User: The target is a transposase IS200-like domain-containing protein from Aquirufa, possibly one domain of a longer chain. The binder is a nanobody of 113 residues, numbered sequentially along the chain.
Target sequence: MNMSDSLIQIYVHAVWTTKNREPFILPELKDPLCKHIQAELEKMNCQLIIINSMPNRIHCLFSICSTKSISFIIKQIKGSSSRYINLQYSPPNKLEWQIGYAAFSVSKLALNKVYEYIKFQHDIHGFKSMDNK
Starting nanobody: DVQLVESGGGLVQPGGSLRLSCAASESISSDSLMAWYRQGPGEQRELVAVISSRGVTNYADSVKGRFTISRDNAKNMVYLLMSNLRPEDTAVYYCNRYGEKPWGQGTQVTVSS

Computed backbone of the complex, before any changes:
């Protein structure tokens, strides 16, 4: 995002899963996948705050500084990320995303809590999004 | 209404180190995602590092492995330890709660060859 006179304080916690929740995201794929998603968000002028990958899903927290809809943003990063991983790494099981996603607005007061939730997943009680892992 | 004052900048040679400090006027421990930003000449302000209330950190790729953010909740301080500095790290560095304005005065870091 440009740092114009407008202040945009719109934060999104997005979650999506692999097809049928299969564990397609092998440990060695985690870093390249997350870096690719970060780069795609930045191309759309969205600032990634934190991303974490589990074997069967992605959580990310980002700010929206783009004129693009949340659906466009998530469709773009899902489509390009699966294509990237499959072409560059040819994993034994092709990475496929499940159709759909969850996206939640995050207030400034909740940023710290959501950030820690995404980092640890299993250590944060009381904050609910889509997942139980 | 948290007031944040950055300090610790200066002139340093490439490969050198500096520790920046950010003093907060009130407690930041319980509910604040804290961040360091920087803005180089003619550039947009960029996020450098974040730290959660429980000390969980994340870094921009450009500084990963060289910079360390930390906080001392008892003293209401946030720090940025910068190692192996490069000329491209030259910028005014700002500390704030993530996403908040107004920005403080910042502290100038100049890395000259």
């Amino acid at each position: 995002m440009n740092m114009s006179d407008s202040l945009i304080q719109i934060y999104v916690h997005a979650v999506w899963t692999t097809k049928n929740r299969e564990p397609f995201i092998l440990p060695e794929l985690k870093d390249p996948l997350c870096k690719h998603i970060q780069a795609e968000l930045e191309k759309m002028n969205c600032q990634l705050i934190i991303i974490n990958s589990m074997p069967n899903r992605i959580h990310c927290l980002f700010s929206i500084c783009s004129t693009k809809s949340i659906s466009f943003i998530i469709k773009q990063i899902k489509g390009s990320s699966s294509r990237y991983i499959n072409l560059q790494y040819s994993p034994p099981n092709k990475l496929e995303w499940q159709i759909g996603y969850a996206a939640f607005s995050v207030s400034k007061l909740a940023l710290n809590k959501v950030y820690e939730y995404i980092k640890f997943q299993h250590d944060i009680h009381g904050f609910k999004s889509m997942d139980n892992k | 209404d948290v007031q944040l004052v950055e300090s610790g900048g200066g002139l340093v040679q490439p490969g050198g180190s500096l520790r920046l400090s950010c003093a907060a006027s009130e407690s930041i421990s319980s509910d604040s995602l804290m961040a360091w930003y920087r803005q180089g000449p003619g550039e947009q302000r960029e996020l450098v590092a974040v730290i959660s209330s429980r000390g969980v950190t994340n870094y921009a790729d450009s500084v990963k492995g060289r910079f360390t953010i930390s906080r001392d909740n008892a003293k209401n301080m946030v720090y940025l330890l910068m190692s192996n500095l490069r000329p491209e790290d030259t910028a005014v560095y700002y500390c704030n709660r993530y996403g908040e304005k107004p920005w403080g005065q910042g502290t100038q870091v100049t890395v000259s060859s």
What does the binding site look like?

Reply: It combines a helix, running from about Lys108 to Lys119 of the target, with strand residues Tyr11 and Gln47 to Ile50 and loop residues such as Leu7 and Gln9. Greasy and aromatic side chains (Ile49, Leu111, Tyr115) sit among charged ones (Lys108, Glu116, Lys119). In the starting nanobody, CDR2 lies along Tyr115 and Glu116, with an Arg54–Glu116 salt bridge. CDR3 places Tyr98 against Tyr11, Gln47, Ile49 and Leu111, and pairs Glu100 with Lys108. All of this, the effects of mutations included, comes from a structural model: plausible predictions, not measurements.

User: Start with CDR1. What does Ser30Arg do?

Reply: It is predicted to leave binding about unchanged, so the working design stays as it is. Ser30 has no lasting contact with the target, and neither does Arg30. The added positive charge probably finds no partner within reach.

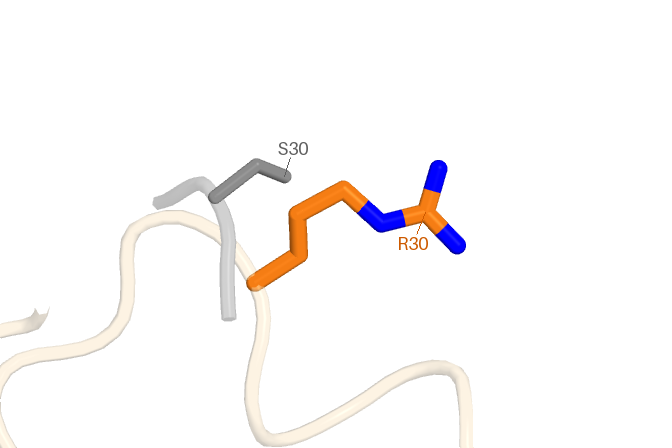
Close-up of Ser30Arg, with the old side chain gray and the new one orange; no target residue, which would be blue, is close enough to be drawn. In every panel, a dashed line is a polar contact in that particular model; the text counts only contacts that most of the models share.

User: And Lys101Leu, near the end of CDR3?

Reply: This mutant is predicted to diminish binding greatly, and Lys101 is kept. Lys101 makes no steady contact in the starting design, and the model can't place Leu101 against the target with any confidence. The contacts therefore don't explain the size of the loss.

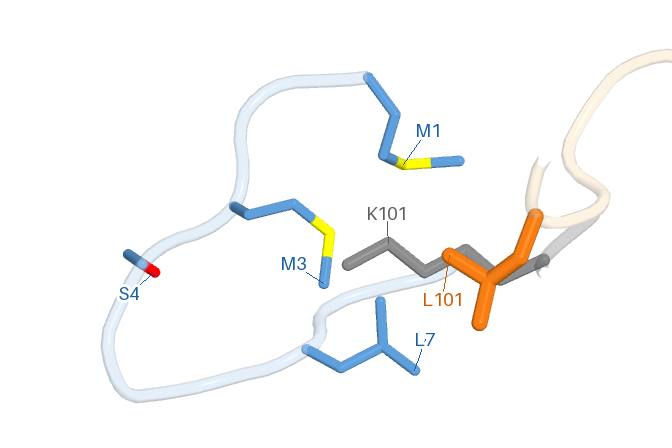
Close-up of Lys101Leu, with target residues Met1, Met3, Ser4 and Leu7.

User: Next is a double mutant, Val56Ile/Tyr98Ile, with one swap in CDR2 and one in CDR3.

Reply: Together they are predicted to boost binding greatly, and both are carried forward. Ile56 still packs against the target's Tyr115, Lys119 and Phe120, and its backbone adds a hydrogen bond to Tyr115. Ile98 keeps Tyr11 and Ile49 but gives up the old tyrosine's contacts with Leu111 and Gln47, including a hydrogen bond to Gln47. Nearby, the binder's Leu33 now reaches Leu111, Leu47 reaches Ile49, and Gln44 hydrogen-bonds to Asn45. A smaller, greasy residue 98 may let these neighbors settle closer, though this pair alone can't divide the credit.

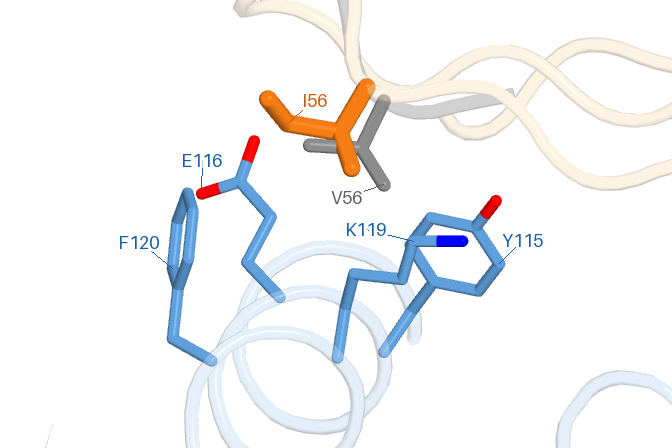
Close-up of Val56Ile, with target residues Tyr115, Glu116, Lys119 and Phe120.

User: From that new working design, what about Asp31His/Ile98Met?

Reply: Binding is predicted to stay about the same, so Asp31 and Ile98 remain. His31, like Asp31, only grazes the helix. Met98 holds on to Tyr11 and Ile49 and adds Leu111, while the backbone of Thr57 loses its hydrogen bond to Lys119. Methionine is also greasy, which probably explains why this pocket accepts it.

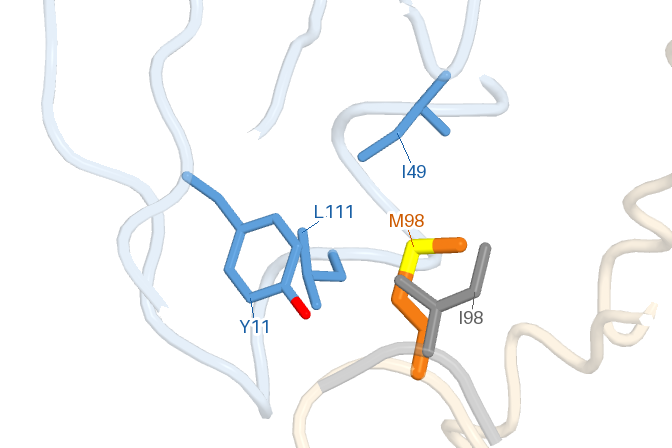
Close-up of Ile98Met, with target residues Tyr11, Ile49 and Leu111.

User: Asp31Thr/Arg54Tyr touches CDR1 and CDR2 together. How does it fare?

Reply: It is predicted to diminish binding greatly, and neither swap is kept. Thr31 has the same slight contact with Asn112 that Asp31 had. Tyr54 still packs against Glu116, but the backbone hydrogen bond from position 54 to Glu116 is gone. Tyrosine also lacks arginine's positive charge beside that acid, a likely part of the loss, though the two swaps aren't separated.

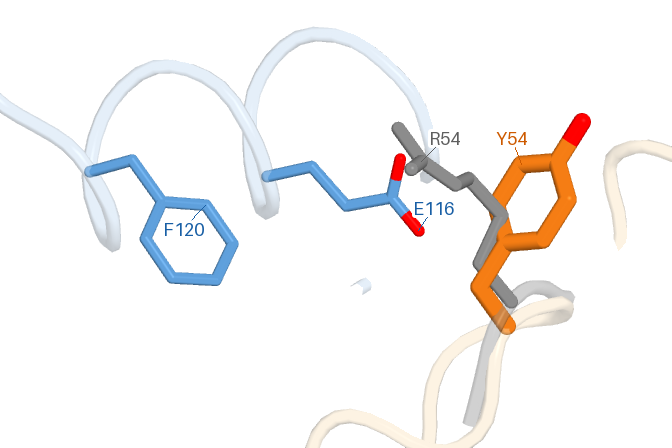
Close-up of Arg54Tyr, with target residues Glu116 and Phe120.

User: What if Ser32, in CDR1, becomes tyrosine: Ser32Tyr?

Reply: The mutant is predicted to diminish binding, so Ser32 stays. Serine and tyrosine alike make only marginal contact with Asn112. The change shows up elsewhere: the backbone of Gly99 loses its hydrogen bond to the target's Tyr11, while Asn58 gains packing on Ile50. Tyrosine's bulk possibly disturbs the neighboring loops without earning a contact of its own.

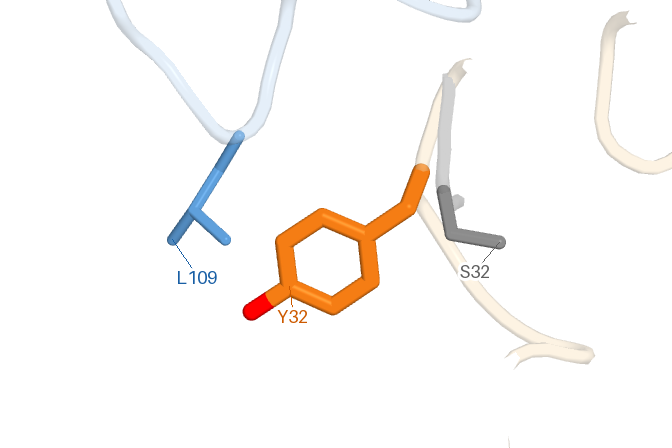
Close-up of Ser32Tyr, with target residue Leu109.

User: Now the same swap with a second one beside it, Ser32Tyr/Leu33Gly.

Reply: Binding is predicted to fall greatly, and the working design is unchanged. Leu33 packs on Leu111, Asn112 and Tyr115; in the mutant, neither Tyr32 nor Gly33 can be placed reliably. Ser32Tyr alone has a milder predicted cost, which suggests that losing leucine's greasy side chain adds to the damage.

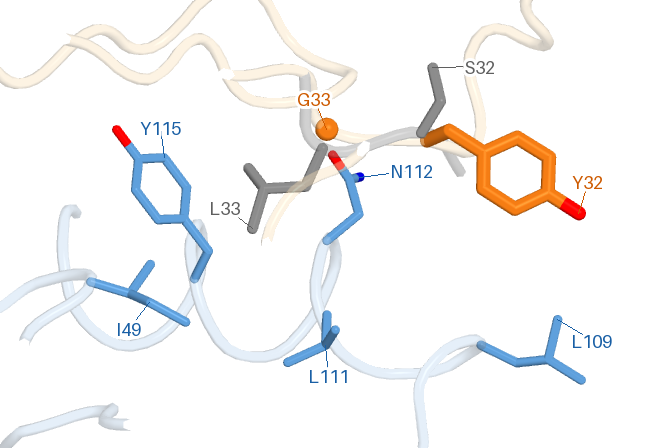
Close-up of Ser32Tyr/Leu33Gly laid onto the earlier design's pose, with target residues Ile49, Leu109, Leu111, Asn112 and Tyr115.

User: Ser32Asn/Glu100Lys reverses a charge in CDR3. What follows?

Reply: It is predicted to diminish binding, and both original residues stay. Glu100 forms a salt bridge with the target's Lys108; Lys100 loses it and merely brushes Gln9. Two positive charges near each other should repel, a reasonable explanation for at least part of the drop. Asn32 touches Asn112 as lightly as serine did, but its share can't be ruled out.

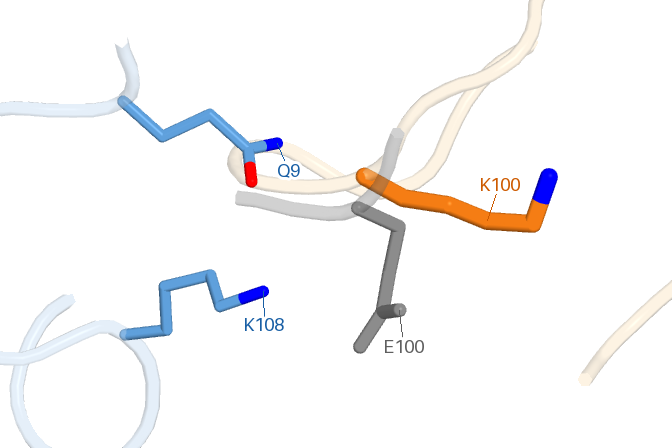
Close-up of Glu100Lys, with target residues Gln9 and Lys108.

User: What about giving the CDR3 glycine a side chain, with Gly99Thr?

Reply: That swap is predicted to diminish binding, so Gly99 remains. The glycine's backbone hydrogen-bonds to both Gln9 and Tyr11. Thr99 keeps the bond to Gln9, loses the one to Tyr11, and packs on Lys108 instead. Any side chain takes up room that glycine leaves free, which may push the backbone away from Tyr11.

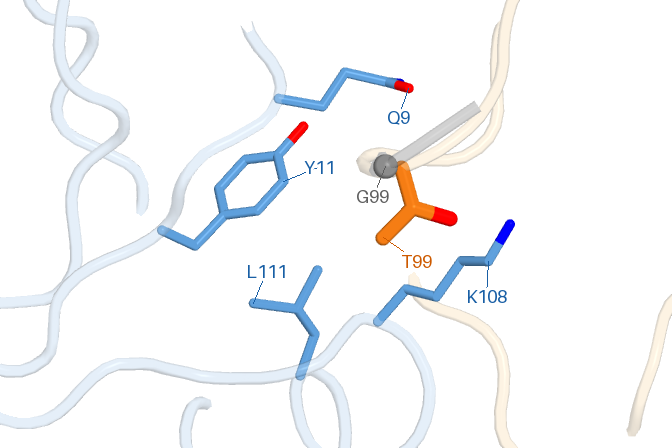
Close-up of Gly99Thr, with target residues Gln9, Tyr11, Lys108 and Leu111.

User: Ile98Tyr puts the original tyrosine back while keeping Ile56. Where does that lead?

Reply: To a large predicted loss of binding, so Ile98 stays. Tyr98 regains Gln47, by packing and by a hydrogen bond, and still touches Tyr11 and Ile49. In exchange, Leu33 loses Leu111, Leu47 loses Ile49, and Gln44 loses its hydrogen bond to Asn45. The larger ring probably holds these neighbors off. Because only residue 98 differs here, the isoleucine evidently matters a great deal to the earlier double mutant's predicted gain.

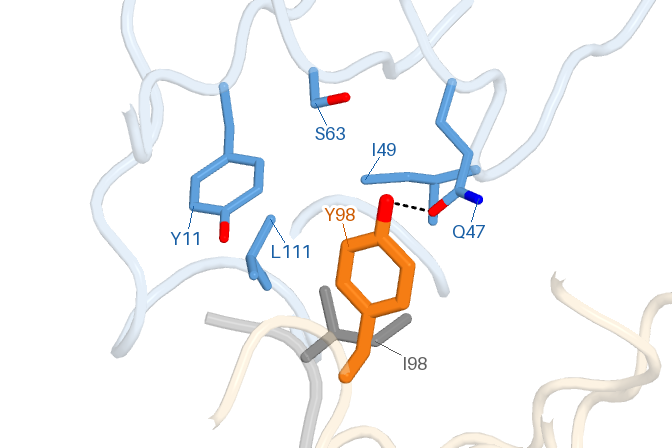
Close-up of Ile98Tyr, with target residues Tyr11, Gln47, Ile49, Ser63 and Leu111.

User: How about Arg54Gly/Gly99Asp, one swap in CDR2 and one in CDR3?

Reply: The pair is predicted to diminish binding greatly, and neither is adopted. Gly54 keeps the backbone hydrogen bond to Glu116 but has no side chain to pack there. Asp99 packs on Tyr11, Lys108 and Leu111, yet its backbone no longer bonds to Tyr11, and Ile98 loses its packing on Tyr11. Missing side-chain contact at 54 and crowding at 99 may both contribute; the pair can't say how much each costs.

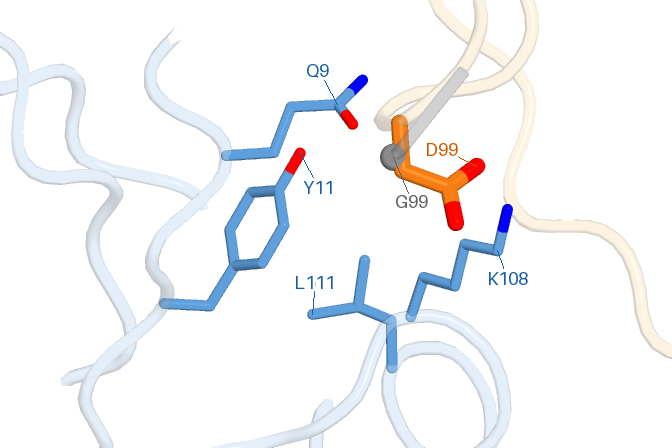
Close-up of Gly99Asp, with target residues Gln9, Tyr11, Lys108 and Leu111.

User: Back to CDR2, with Ile56Leu.

Reply: This one is predicted to boost binding, and Leu56 joins the working design. The backbone hydrogen bond to Tyr115 remains. The side chain now packs on Glu116 and Lys119, whereas isoleucine packed on Tyr115, Lys119 and Phe120. Leucine is the same size and just as greasy, only branched differently, so shape is the likely factor; the contact list doesn't show why it is better.

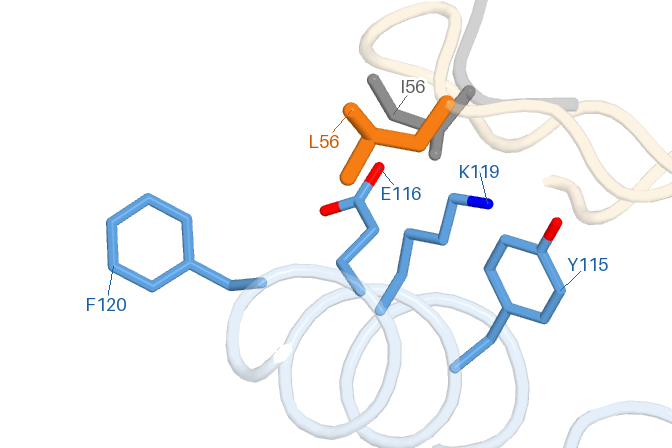
Close-up of Ile56Leu, with target residues Tyr115, Glu116, Lys119 and Phe120.

User: With Leu56 in place, what does Ser53Gly/Glu100Tyr do?

Reply: Predicted binding hardly moves, so Ser53 and Glu100 are retained. Gly53 loses the serine side chain's hydrogen bond to Asn112, but its backbone bonds to both Asn112 and Glu116. Glu100 has only light contact with Gln9 and Lys108 in this design, while Tyr100 packs on Lys108. Gains and losses seem to offset each other.

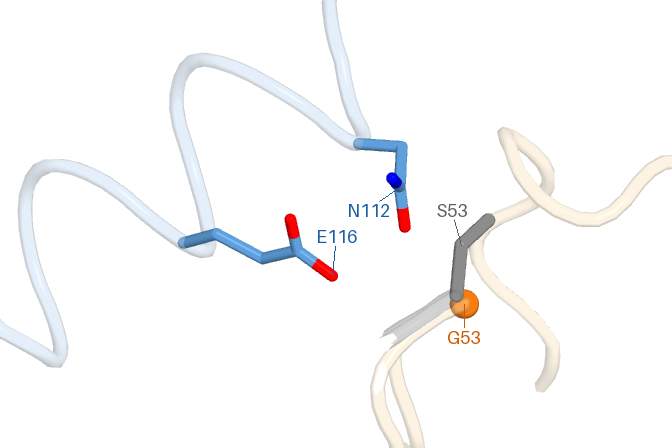
Close-up of Ser53Gly, with target residues Asn112 and Glu116.

User: And Ser32Thr/Ser53Asp?

Reply: It is predicted to diminish binding, and both serines stay. Asp53 keeps the backbone hydrogen bond to Asn112 but loses the side-chain one. Its negative charge also sits near the target's Glu116, which is likely unfavorable. Thr32 still only skims Asn112, though the pair leaves its effect unresolved.

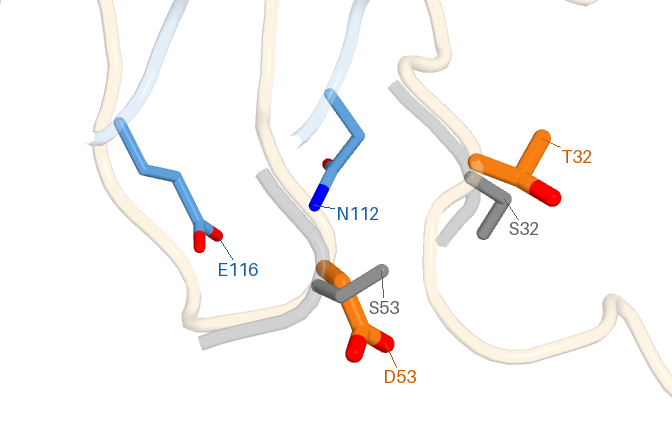
Close-up of Ser32Thr/Ser53Asp, with target residues Asn112 and Glu116.

User: Val50 sits at the start of CDR2, facing Tyr115. What about Val50Tyr?

Reply: Binding is predicted to diminish greatly, so Val50 is kept. The valine packs neatly on Tyr115, whereas the model finds no dependable placement for Tyr50. The space is probably too tight for a large ring.

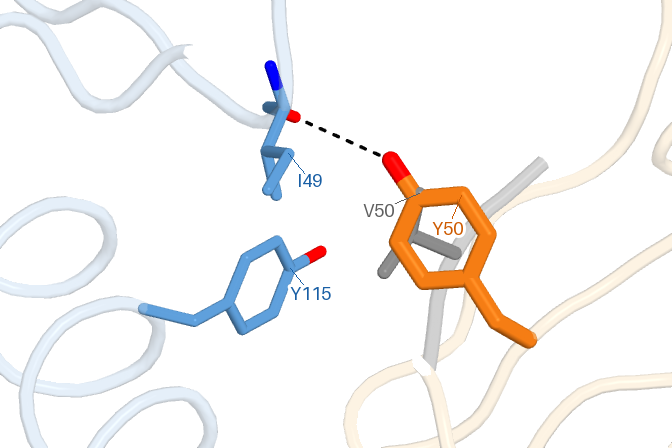
Close-up of Val50Tyr, with target residues Ile49 and Tyr115.

User: Ser52Thr/Lys101Arg looks conservative at both positions. What is its effect?

Reply: A large predicted loss, and the working design doesn't change. Thr52 keeps serine's packing on Tyr115 and Glu116 and its hydrogen bond to Glu116, and Arg101 stays on Leu7 as Lys101 did. The losses fall on neighbors: Arg54 drops its salt bridge with Glu116, and Leu56 loses its backbone bond to Tyr115 and its packing on Glu116. From this pair alone, either swap could be responsible.

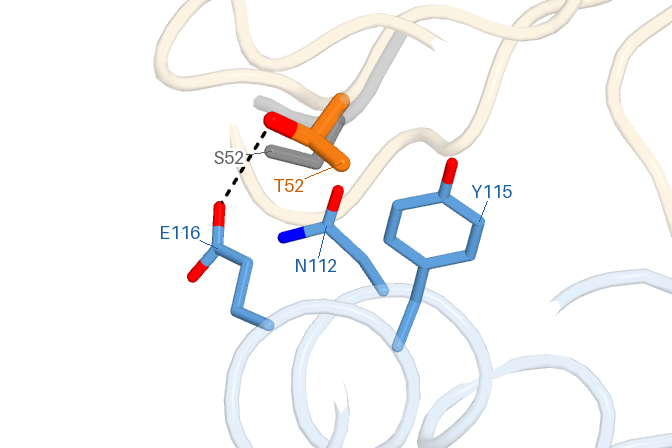
Close-up of Ser52Thr from the double mutant, with target residues Asn112, Tyr115 and Glu116.

User: Then take Ser52Thr by itself.

Reply: On its own it is still predicted to diminish binding greatly, so Ser52 stays. Thr52 again matches serine's contacts, and Leu56 again loses its bond to Tyr115 and its packing on Glu116. Thr57 also loses its backbone bond to Lys119. Threonine's extra methyl group may shift the CDR2 loop. This swap is enough to account for a large loss, so the pair says little about Lys101Arg.

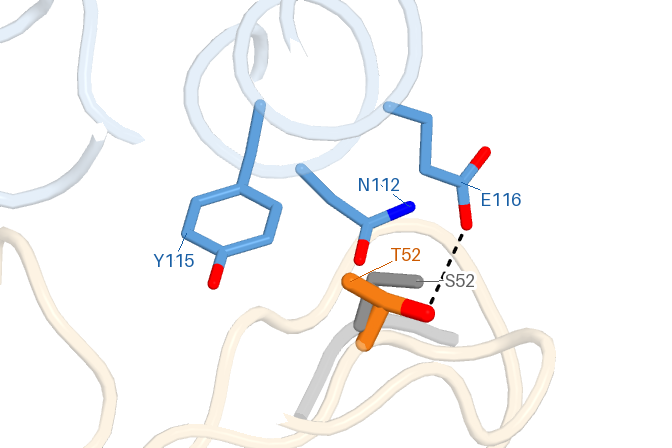
Close-up of Ser52Thr alone, with target residues Asn112, Tyr115 and Glu116.

User: What about Arg54His/Gly99Gln?

Reply: The double mutant is predicted to diminish binding, and Arg54 and Gly99 remain. His54 keeps the backbone bond and packing on Glu116, but a hydrogen bond replaces arginine's salt bridge. Gln99 keeps its backbone bond to Gln9, packs on Lys108 and loses Tyr11, although Ile98's backbone picks up a bond there. A weaker charge pairing at 54 may contribute, alongside the side chain added at 99.

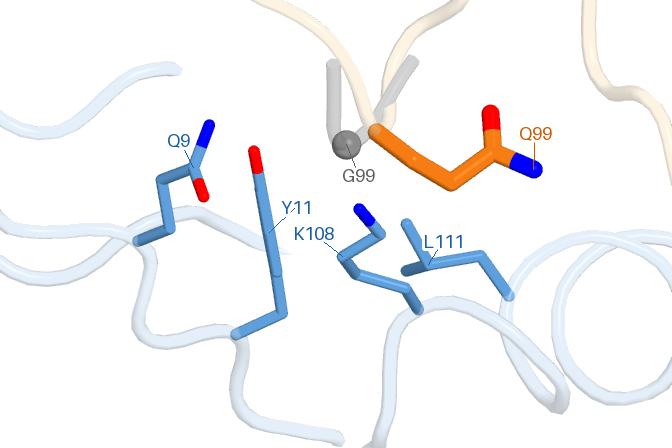
Close-up of Gly99Gln, with target residues Gln9, Tyr11, Lys108 and Leu111.

User: Which design is best overall, and what does it carry?

Reply: The best is the working design with Leu56 and Ile98, which differs from the starting nanobody by Val56Leu/Tyr98Ile. Its binding is predicted to be much stronger than the start's.
Final nanobody: DVQLVESGGGLVQPGGSLRLSCAASESISSDSLMAWYRQGPGEQRELVAVISSRGLTNYADSVKGRFTISRDNAKNMVYLLMSNLRPEDTAVYYCNRIGEKPWGQGTQVTVSS

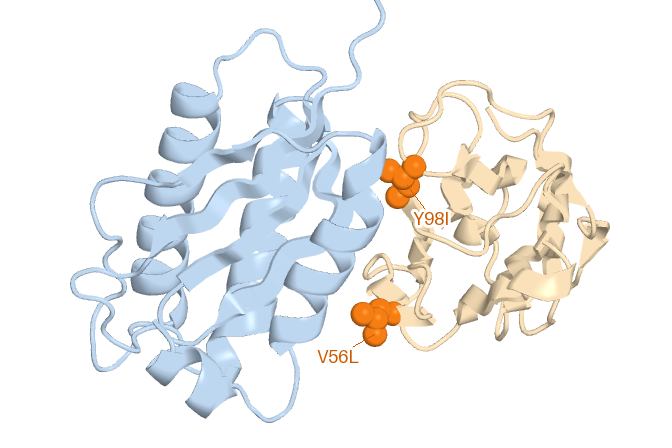
The whole final complex, with the target pale blue, the binder pale orange, and the side chains that differ from the start, Leu56 and Ile98, as orange spheres.

User: So what does this target want from a binder?

Reply: The predictions favor a compact, greasy center with charge matched around it. At 98, isoleucine clearly beats tyrosine beside Tyr11 and Ile49, and methionine looks tolerable. At 56, leucine is favored over isoleucine, above Tyr115, Glu116 and Lys119. Val50 should stay small, and Leu33 appears to need its greasy bulk, though it was removed only alongside Ser32Tyr.

Around Glu116, the predictions favor Ser52 exactly as it is, since even threonine costs a lot. They also favor arginine at 54: tyrosine, glycine and histidine all accompany losses, though always with a second swap. At 53, serine or glycine seems acceptable and aspartate doubtful.

In CDR3, Gly99 is best left bare: threonine alone lowers predicted binding, and aspartate and glutamine do no better in pairs. Near Lys108, position 100 seems to accept glutamate or tyrosine, while lysine looks unwise. Lys101 shouldn't become leucine, for reasons the contacts don't reveal. In CDR1, Ser32 is best kept, and position 30 seems to matter little.